Side-chain changes in a nanobody against an RNA polymerase alpha domain

A binder at this site had to cope with mixed chemistry: a helix exposing acidic, aliphatic and small polar side chains close together, flanked by loops offering backbone groups, a histidine and an arginine. Covering nonpolar surface is generally favorable, but each polar group buried along with it needs a partner to replace water. The target was an RNA polymerase alpha subunit C-terminal domain-containing protein from Bacteroidales, and the binder was a nanobody (VHH).

Target sequence: MKRMNVKTYISNTYIPIGSYMVIRKALMQAGIVTVEDLCRKTEEELSSIPFIKGKNLQAIKDMLAEKGLHTGMSQEEINVYDTIYWSNL

Starting nanobody: QLQLVESGGGLVQAGGSLRLSCTASGSAEYMGWFRQGPGKEREFVAYIEIESGGTYYADSVKGRFTISRDNAKNTLYLQMNSLKSEDTAVYYCAAVTFPSGPMRVVWGKGTRVTVSS

A model of the two together, with the target as the first chain:
């Protein structure tokens, strides 16, 4: 499993979402700019954002899972992930 | 469900030593210690990668603390030497797995360490 820097901007991360430019704009308007911002949001919170439903939400969840991340992470969980990532570089 | 039980906390004089233990009910990919001092966020102390045996330490404890594991007892240890008042905290054992891709962290309830001057 390839882990990632959670401070990565969403614009620098491949997310296989149809019409991703509109989706990225909607995420940015909701204050979601980095991968870490995605991880802090619950599924319910993300699904309330325009265009972030069904296949699009699933694509976000799948991308996060591929990196060992998930939605709804606490700050403590994010800090554990980040510690492991930087220590293993 | 994986469970963690810490022990070994207590009151100790500055410059002294203490050993913490954490017994796990199952396996993990990483195990380690975090601590939370008064009015602070939980911070990393040390961890071990179970398969490789690789160890990693926070700069503030490097050279003073040693993490180790007894595989037969499924027990993690933290040997804390040259203790300082700044080491006063609740110490939490953590176990990390990636069971279906996403990271999962299991925490112990914590064991209190107080370093008096």
């Amino acid at each position: 499993m390839k882990r990632m820097n959670v401070k990565t901007y969403i614009s620098n991360t491949y997310i296989p979402i149809g019409s991703y430019m509109v989706i990225r704009k909607a995420l940015m308007q909701a204050g979601i700019v980095t991968v870490e911002d995605l991880c802090r949001k619950t599924e319910e919170e993300l699904s309330s954002i325009p265009f972030i439903k069904g296949k699009n939400l699933q694509a976000i969840k799948d991308m996060l899972a591929e990196k060992g991340l998930h939605t709804g992470m606490s700050q403590e969980e994010i800090n554990v992930y980040d510690t492991i990532y930087w220590s293993n570089l | 469900q994986l469970q963690l039980v810490e022990s070994g906390g207590g009151l100790v004089q500055a410059g002294g030593s203490l050993r913490l233990s954490c017994t796990a009910s199952g396996s993990a990919e990483y195990m380690g210690w975090f601590r939370q001092g008064p009015g602070k966020e939980r911070e990393f102390v040390a961890y071990i990668e179970i398969e490789s045996g690789g160890t990693y330490y926070a700069d503030s404890v490097k050279g003073r603390f040693t993490i180790s594991r007894d595989n037969a007892k499924n027990t993690l240890y933290l040997q804390m030497n040259s203790l300082k008042s700044e080491d006063t905290a609740v110490y939490y054992c953590a176990a990390v797995t990636f069971p279906s891709g996403p990271m999962r962290v299991v925490w112990g309830k914590g064991t209190r360490v107080t370093v008096s001057s």

All structures and binding changes here were predicted by computation, and none was checked by experiment. Numbering is sequential along each chain, with no antibody scheme. Each variant was made from the best design so far, called the parent sequence, and compared with it.

At the start, the binder's Phe34, Phe44, Tyr47, Val96, Val105 and Trp107 covered the helix face formed by target Val80, Thr83, Ile84 and Ser87. CDR3 also reached the target loop around Gly68 and His70, and Tyr30 in CDR1 met target Arg3.

With E49R+P102L, predicted binding went up. In CDR3, Leu102 lay against target Ala65 and His70 as the proline had, while Arg49 in CDR2 found no lasting partner where the glutamate had grazed target Asn88. Binder Arg104 gained a hydrogen bond to target His70, and the Val105 backbone gained one to target Glu77, although the salt bridge from binder Arg42 to target Glu76 disappeared. Removing the proline may have let the loop settle differently, but neither mutation could be credited alone. Both were carried forward.

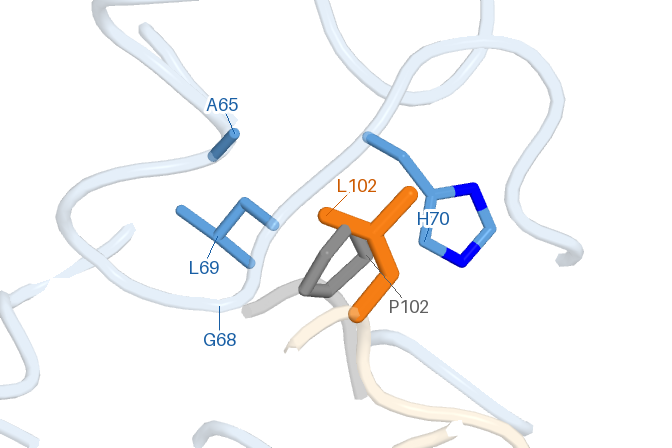
P102L beside target Ala65, Gly68 and His70, with the old side chain gray, the new one orange and target residues blue. Here and below, any dashes link polar atoms that lie close in one sampled model; the text follows the consensus of the predictions, so the two can differ.

In terms of predicted binding, L102V made the binder inferior to the parent sequence. Valine still touched target Ala65 and His70, but the backbone hydrogen bonds from binder Met103 to target His70 and from binder Val105 to target Glu77 were lost. Valine branches right beside the backbone, which may have constrained the loop unfavorably.

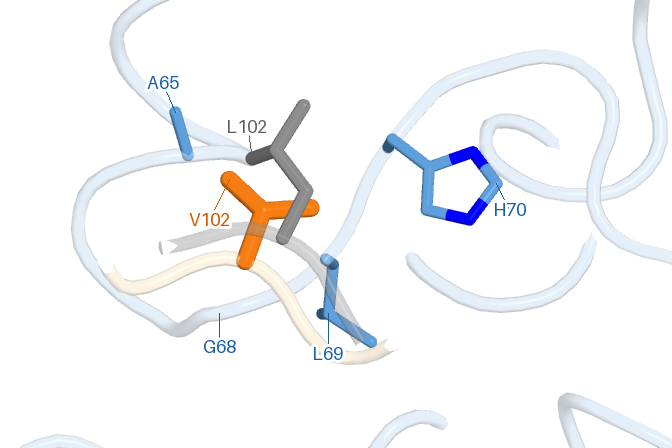
L102V beside target Ala65, Gly68, Leu69 and His70.

The computed outcome of Y30L+G101Y was a loss. Leu30 kept the contact with target Ile84 but had no hydroxyl to hydrogen bond with target Arg3. In CDR3, Tyr101 rested on target Met1, which the glycine had only brushed. Either the missing bond or the loss of glycine's flexibility could have been responsible.

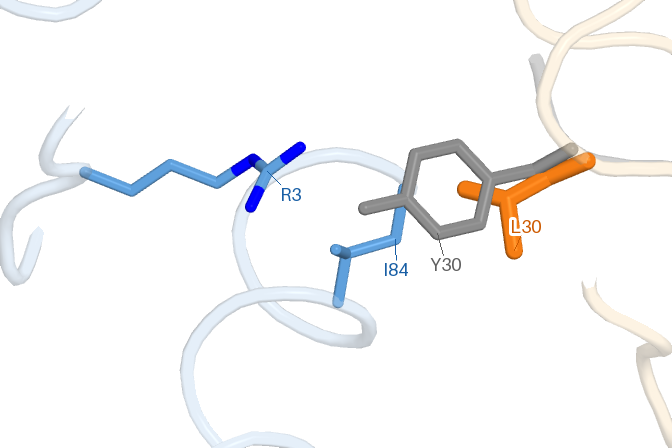
Y30L with target Arg3 and Ile84.

Set against the parent sequence, the V105K variant was predicted to bind far more weakly. Val105, late in CDR3, had sat against target Glu77 and Val80, and with lysine there the complex could not be modelled reliably. Lysine might seem a natural partner for the glutamate, but the position probably needed a compact nonpolar group more than a complementary charge.

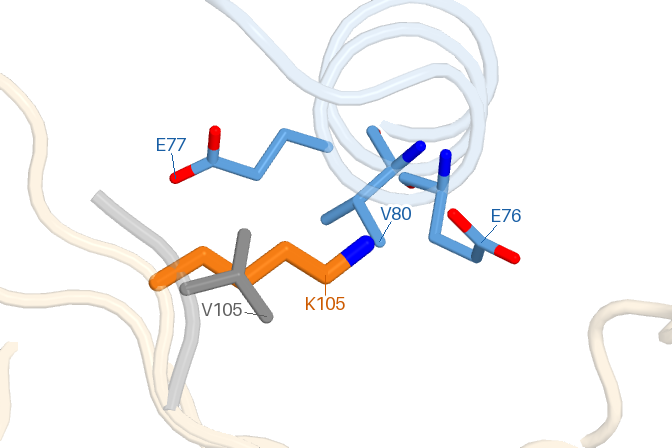
V105K laid onto the parent sequence's pose, near target Glu76, Glu77 and Val80.

Once the binder acquired E51S+L102P, the complex was expected to be about as stable as before, so the parent sequence stayed. Position 51 in CDR2 had no lasting target contact with either side chain. Proline again touched target Ala65 and His70, the hydrogen bonds from binder Arg104 and Val105 vanished, and the Arg42 salt bridge returned. The two arrangements may have been nearly equivalent, a reason not to credit the earlier gain to Leu102 alone.

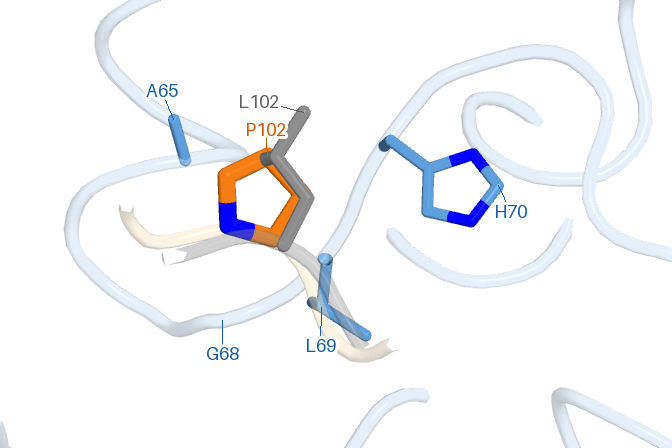
L102P next to target Ala65, Gly68 and His70.

With M103Y, predicted binding went down sharply. Met103 in CDR3 had lain against target Glu77 and Tyr81 while its backbone hydrogen bonded to target Gly68 and His70. Tyrosine added contact with target Met73 and hydrogen bonds to the backbone of Glu77 and Tyr81, but lost the Gly68 bond. A rigid ring probably fitted between helix and loop less comfortably than flexible methionine.

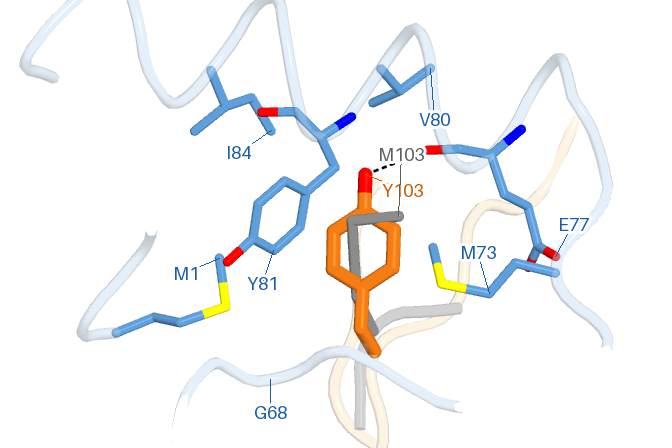
M103Y among target Gly68, Met73, Glu77 and Tyr81.

L102E+M103Y made the binder far inferior to the parent sequence in predicted binding. Glu102 kept target His70 but let go of Ala65, whose methyl group offers a carboxylate little. Tyr103 again lacked the bond to target Gly68, and binder Val96 came off target Ile84. Since M103Y alone had been so costly, the glutamate's share was unclear.

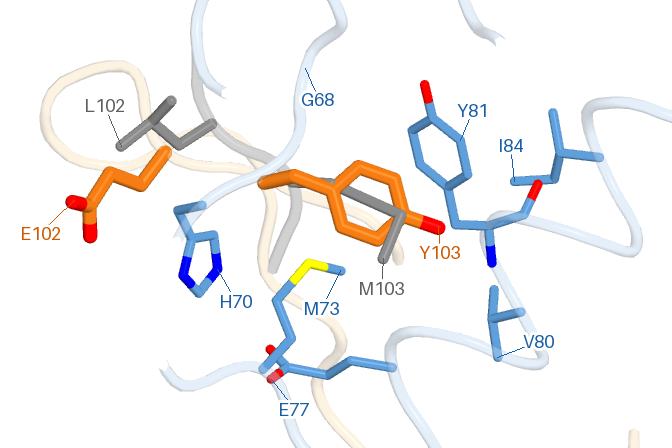
L102E+M103Y with target Gly68, His70, Met73 and Tyr81.

For modelled engagement of the target, the outcome of Y30F+M103Y was a large loss. Phe30 touched target Ile84 and Tyr85 but gave up the hydrogen bond to Arg3, and binder Tyr47 and Tyr56 left target Ser87. This time Tyr103 kept both of methionine's backbone hydrogen bonds, which suggested that losing the bond to target Gly68 was not the whole trouble with tyrosine.

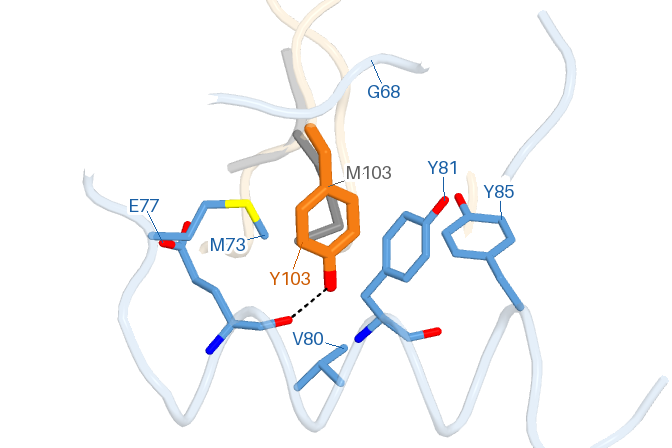
M103Y with target Gly68, Glu77, Tyr81 and Tyr85.

Compared with the parent sequence, the Y47F variant was predicted to bind tighter, and it was kept. At the start of CDR2, Tyr47 had hydrogen bonded to target Ser87 and Asn88. Phenylalanine gave up those bonds and lay on target Val80, Thr83 and Ile84, while binder Tyr30 and Arg49 picked up the target's terminal Leu89. Removing the hydroxyl apparently allowed nonpolar packing worth more than the bonds it had made.

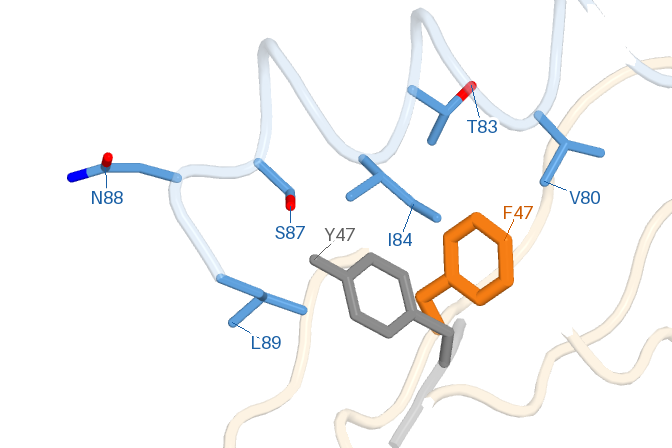
Y47F against target Val80, Thr83, Ile84, Ser87 and Asn88.

With F47L added, the complex was expected to be more stable still, and this became the parent sequence. Leucine kept target Ile84 and exchanged Val80 and Thr83 for Leu89, which binder Tyr56 stopped touching. An aliphatic side chain may have nested against these aliphatic target residues better than a flat ring could.

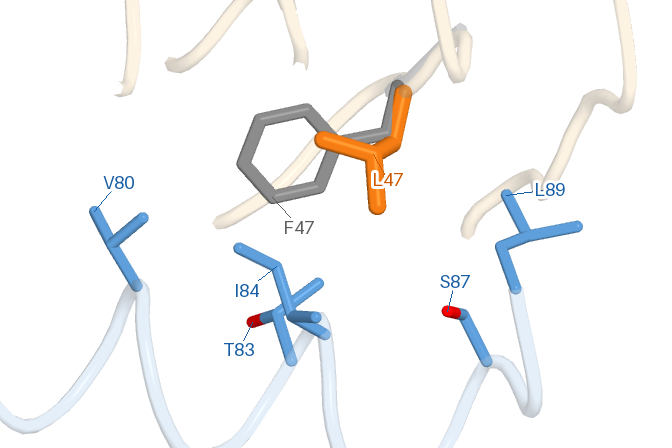
F47L against target Val80, Thr83, Ile84 and Leu89.

What happened with L47T+R104G was that predicted binding fell. The shorter, more polar Thr47 lost target Ile84 and only grazed Leu89. Gly104 in CDR3 lost both the hydrogen bond and the packing that arginine had made with target His70. A new hydrogen bond from binder Arg49 to the backbone of target Leu89 did not compensate, and either mutation could have done the damage.

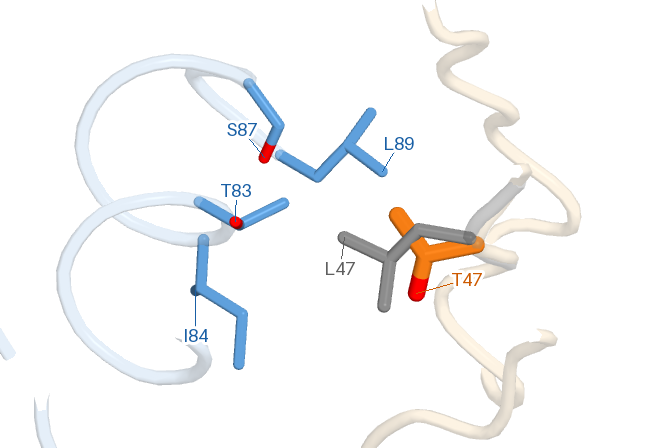
L47T near target Thr83, Ile84, Ser87 and Leu89.

As a predicted binder, V105Q was far inferior to the parent sequence. Glutamine stayed against target Glu77 but lost valine's contact with Val80. Its amide was probably a poor cover for that nonpolar spot, and since glutamine is neutral, the position's intolerance seemed to go beyond charge.

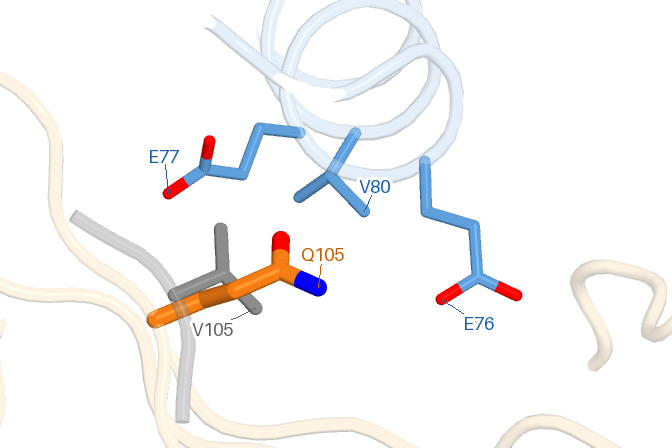
V105Q beside target Glu76, Glu77 and Val80.

The computed result of V96L+V105I was a large loss. Both CDR3 residues kept their partners, Ile105 on target Glu77 and Val80 and Leu96 on target Ile84, and Leu96 also reached Val80. The contacts did not explain the drop. Crowding was one possibility, with two enlarged side chains meeting the same target valine.

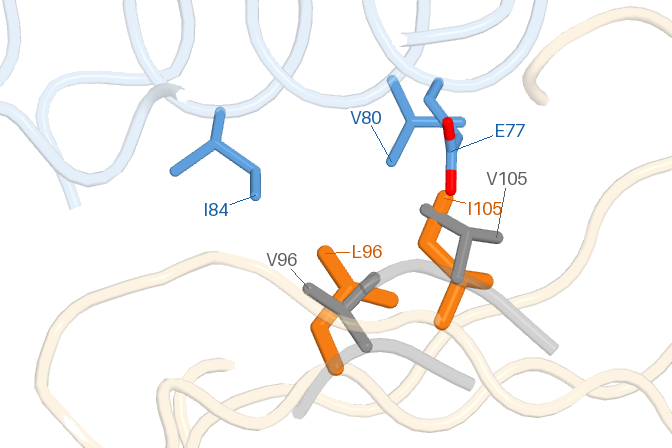
V96L+V105I around target Glu77, Val80 and Ile84.

Relative to the parent sequence, the F98N+M103Y variant was predicted to bind far more weakly. Asn98 in CDR3 lost the phenylalanine's contact with target Met1. Tyr103 kept the backbone bonds but left target Glu77 and Val80, reaching Ile84 and hydrogen bonding to Arg3. Tyrosine had accompanied a large loss in each arrangement it adopted, making it the likelier cause.

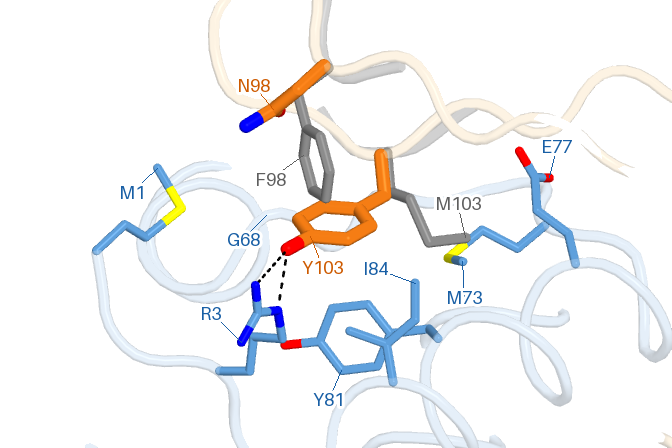
F98N+M103Y with target Met1, Arg3, Gly68, Tyr81 and Ile84.

When the binder took on L102A, the modelled complex became less stable. Alanine still touched target His70 but no longer reached Ala65. As this mutation came alone, it suggested that spanning both residues was useful, although valine had shown that touching both was not sufficient.

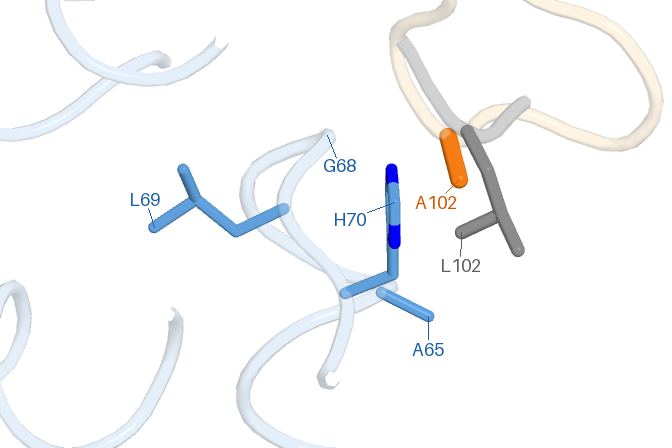
L102A beside target Ala65, Gly68 and His70.

With G54R, predicted binding stayed about where it was, and the mutation was not kept. Gly54 in CDR2 had only skimmed target Leu89. Arginine leaned on it and hydrogen bonded to the backbone of target Asn88, and binder Tyr56 regained Leu89. The cost of ordering and partly desolvating a long charged side chain may have cancelled those gains.

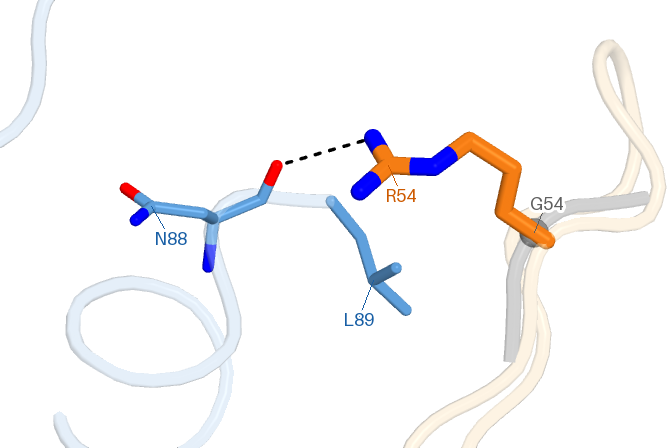
G54R with target Asn88 and Leu89.

F98E+V105K left the binder far inferior to the parent sequence in computed binding. Charges replaced the nonpolar side chains that had touched target Met1 (from position 98) and target Glu77 and Val80 (from position 105). No dependable binding geometry emerged, as with V105K alone, so the lysine was probably enough to explain it.

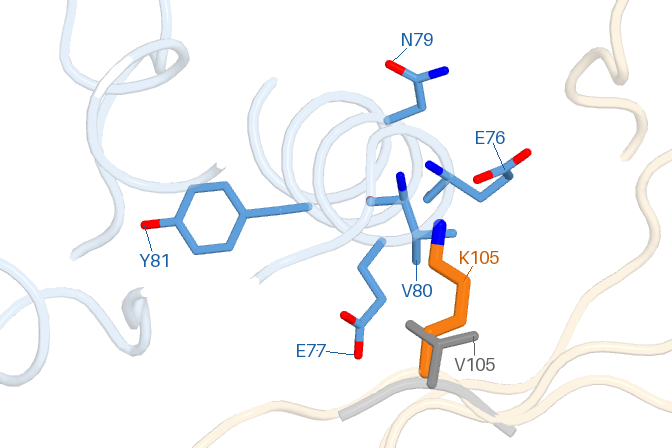
V105K laid onto the parent sequence's pose, near target Glu76, Glu77, Val80 and Tyr81.

The predicted outcome of V105W for target engagement was a large loss. The binder could not be placed with any certainty, so there were no new contacts to interpret. Tryptophan is largely nonpolar, but it was presumably much too big for the space valine had filled against target Glu77 and Val80.

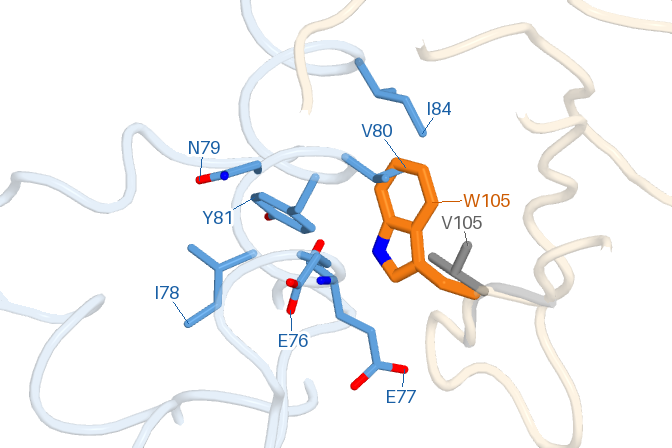
V105W laid onto the parent sequence's pose, among target Glu77, Val80, Tyr81 and Ile84.

The Y56H+F98S variant and the parent sequence were predicted to bind about equally, and the parent sequence stayed. At the end of CDR2, Tyr56 had touched target Thr83, Trp86 and Ser87, whereas histidine kept only Ser87. Ser98 lost target Met1. That these contacts could go at no evident cost suggested they contributed little.

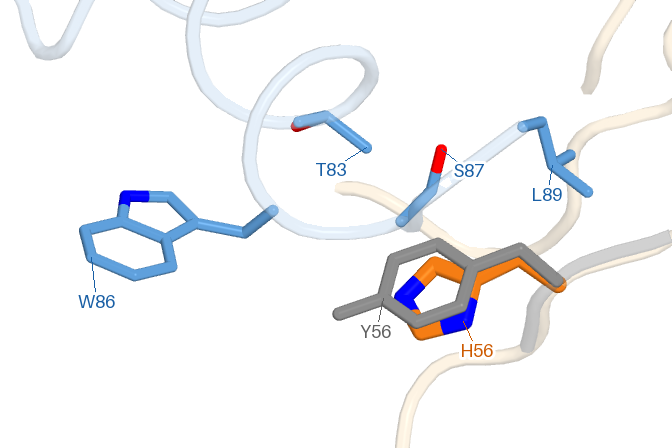
Y56H near target Thr83, Trp86, Ser87 and Leu89.

The best design overall was Y47L+E49R+P102L. It was predicted to bind far better than the starting nanobody, and its interface was modelled with confidence.

Final sequence: QLQLVESGGGLVQAGGSLRLSCTASGSAEYMGWFRQGPGKEREFVALIRIESGGTYYADSVKGRFTISRDNAKNTLYLQMNSLKSEDTAVYYCAAVTFPSGLMRVVWGKGTRVTVSS

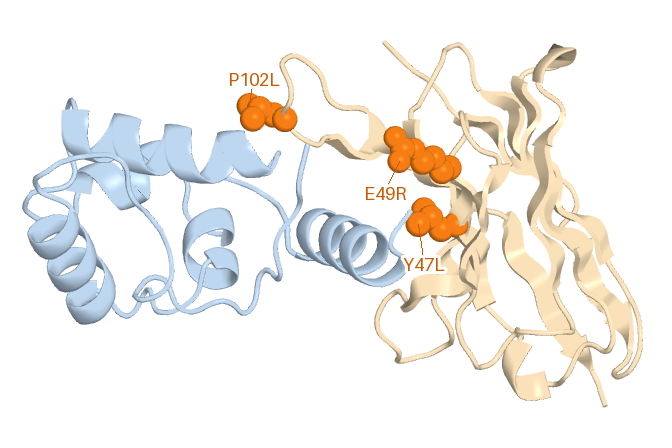
The whole final complex, with the target pale blue, the binder pale orange and the side chains changed from the start as orange spheres.

The predictions favored a closely fitted nonpolar cover over target Val80, Ile84 and Leu89, supplied by binder Tyr30, Phe34, Leu47, Val96, Met103, Val105 and Trp107. At binder position 47, leucine was preferred to phenylalanine, and phenylalanine to tyrosine. Position 105 favored compact valine over lysine, glutamine or tryptophan, and even modest enlargement of positions 96 and 105 together was heavily penalized.

Along the target loop, the predictions favored flexible methionine at binder position 103, with its backbone bonded to target Gly68 and His70, and leucine or perhaps proline at 102, spanning target Ala65 and His70. Binder Tyr30 and Arg104 looked worth keeping, though they were only changed alongside other mutations, while positions 51, 54, 56 and 98 appeared tolerant. The changes to avoid were bulk or polarity at 105, tyrosine at 103, and valine or alanine at 102, and an added hydrogen bond was by itself no sign of better predicted binding.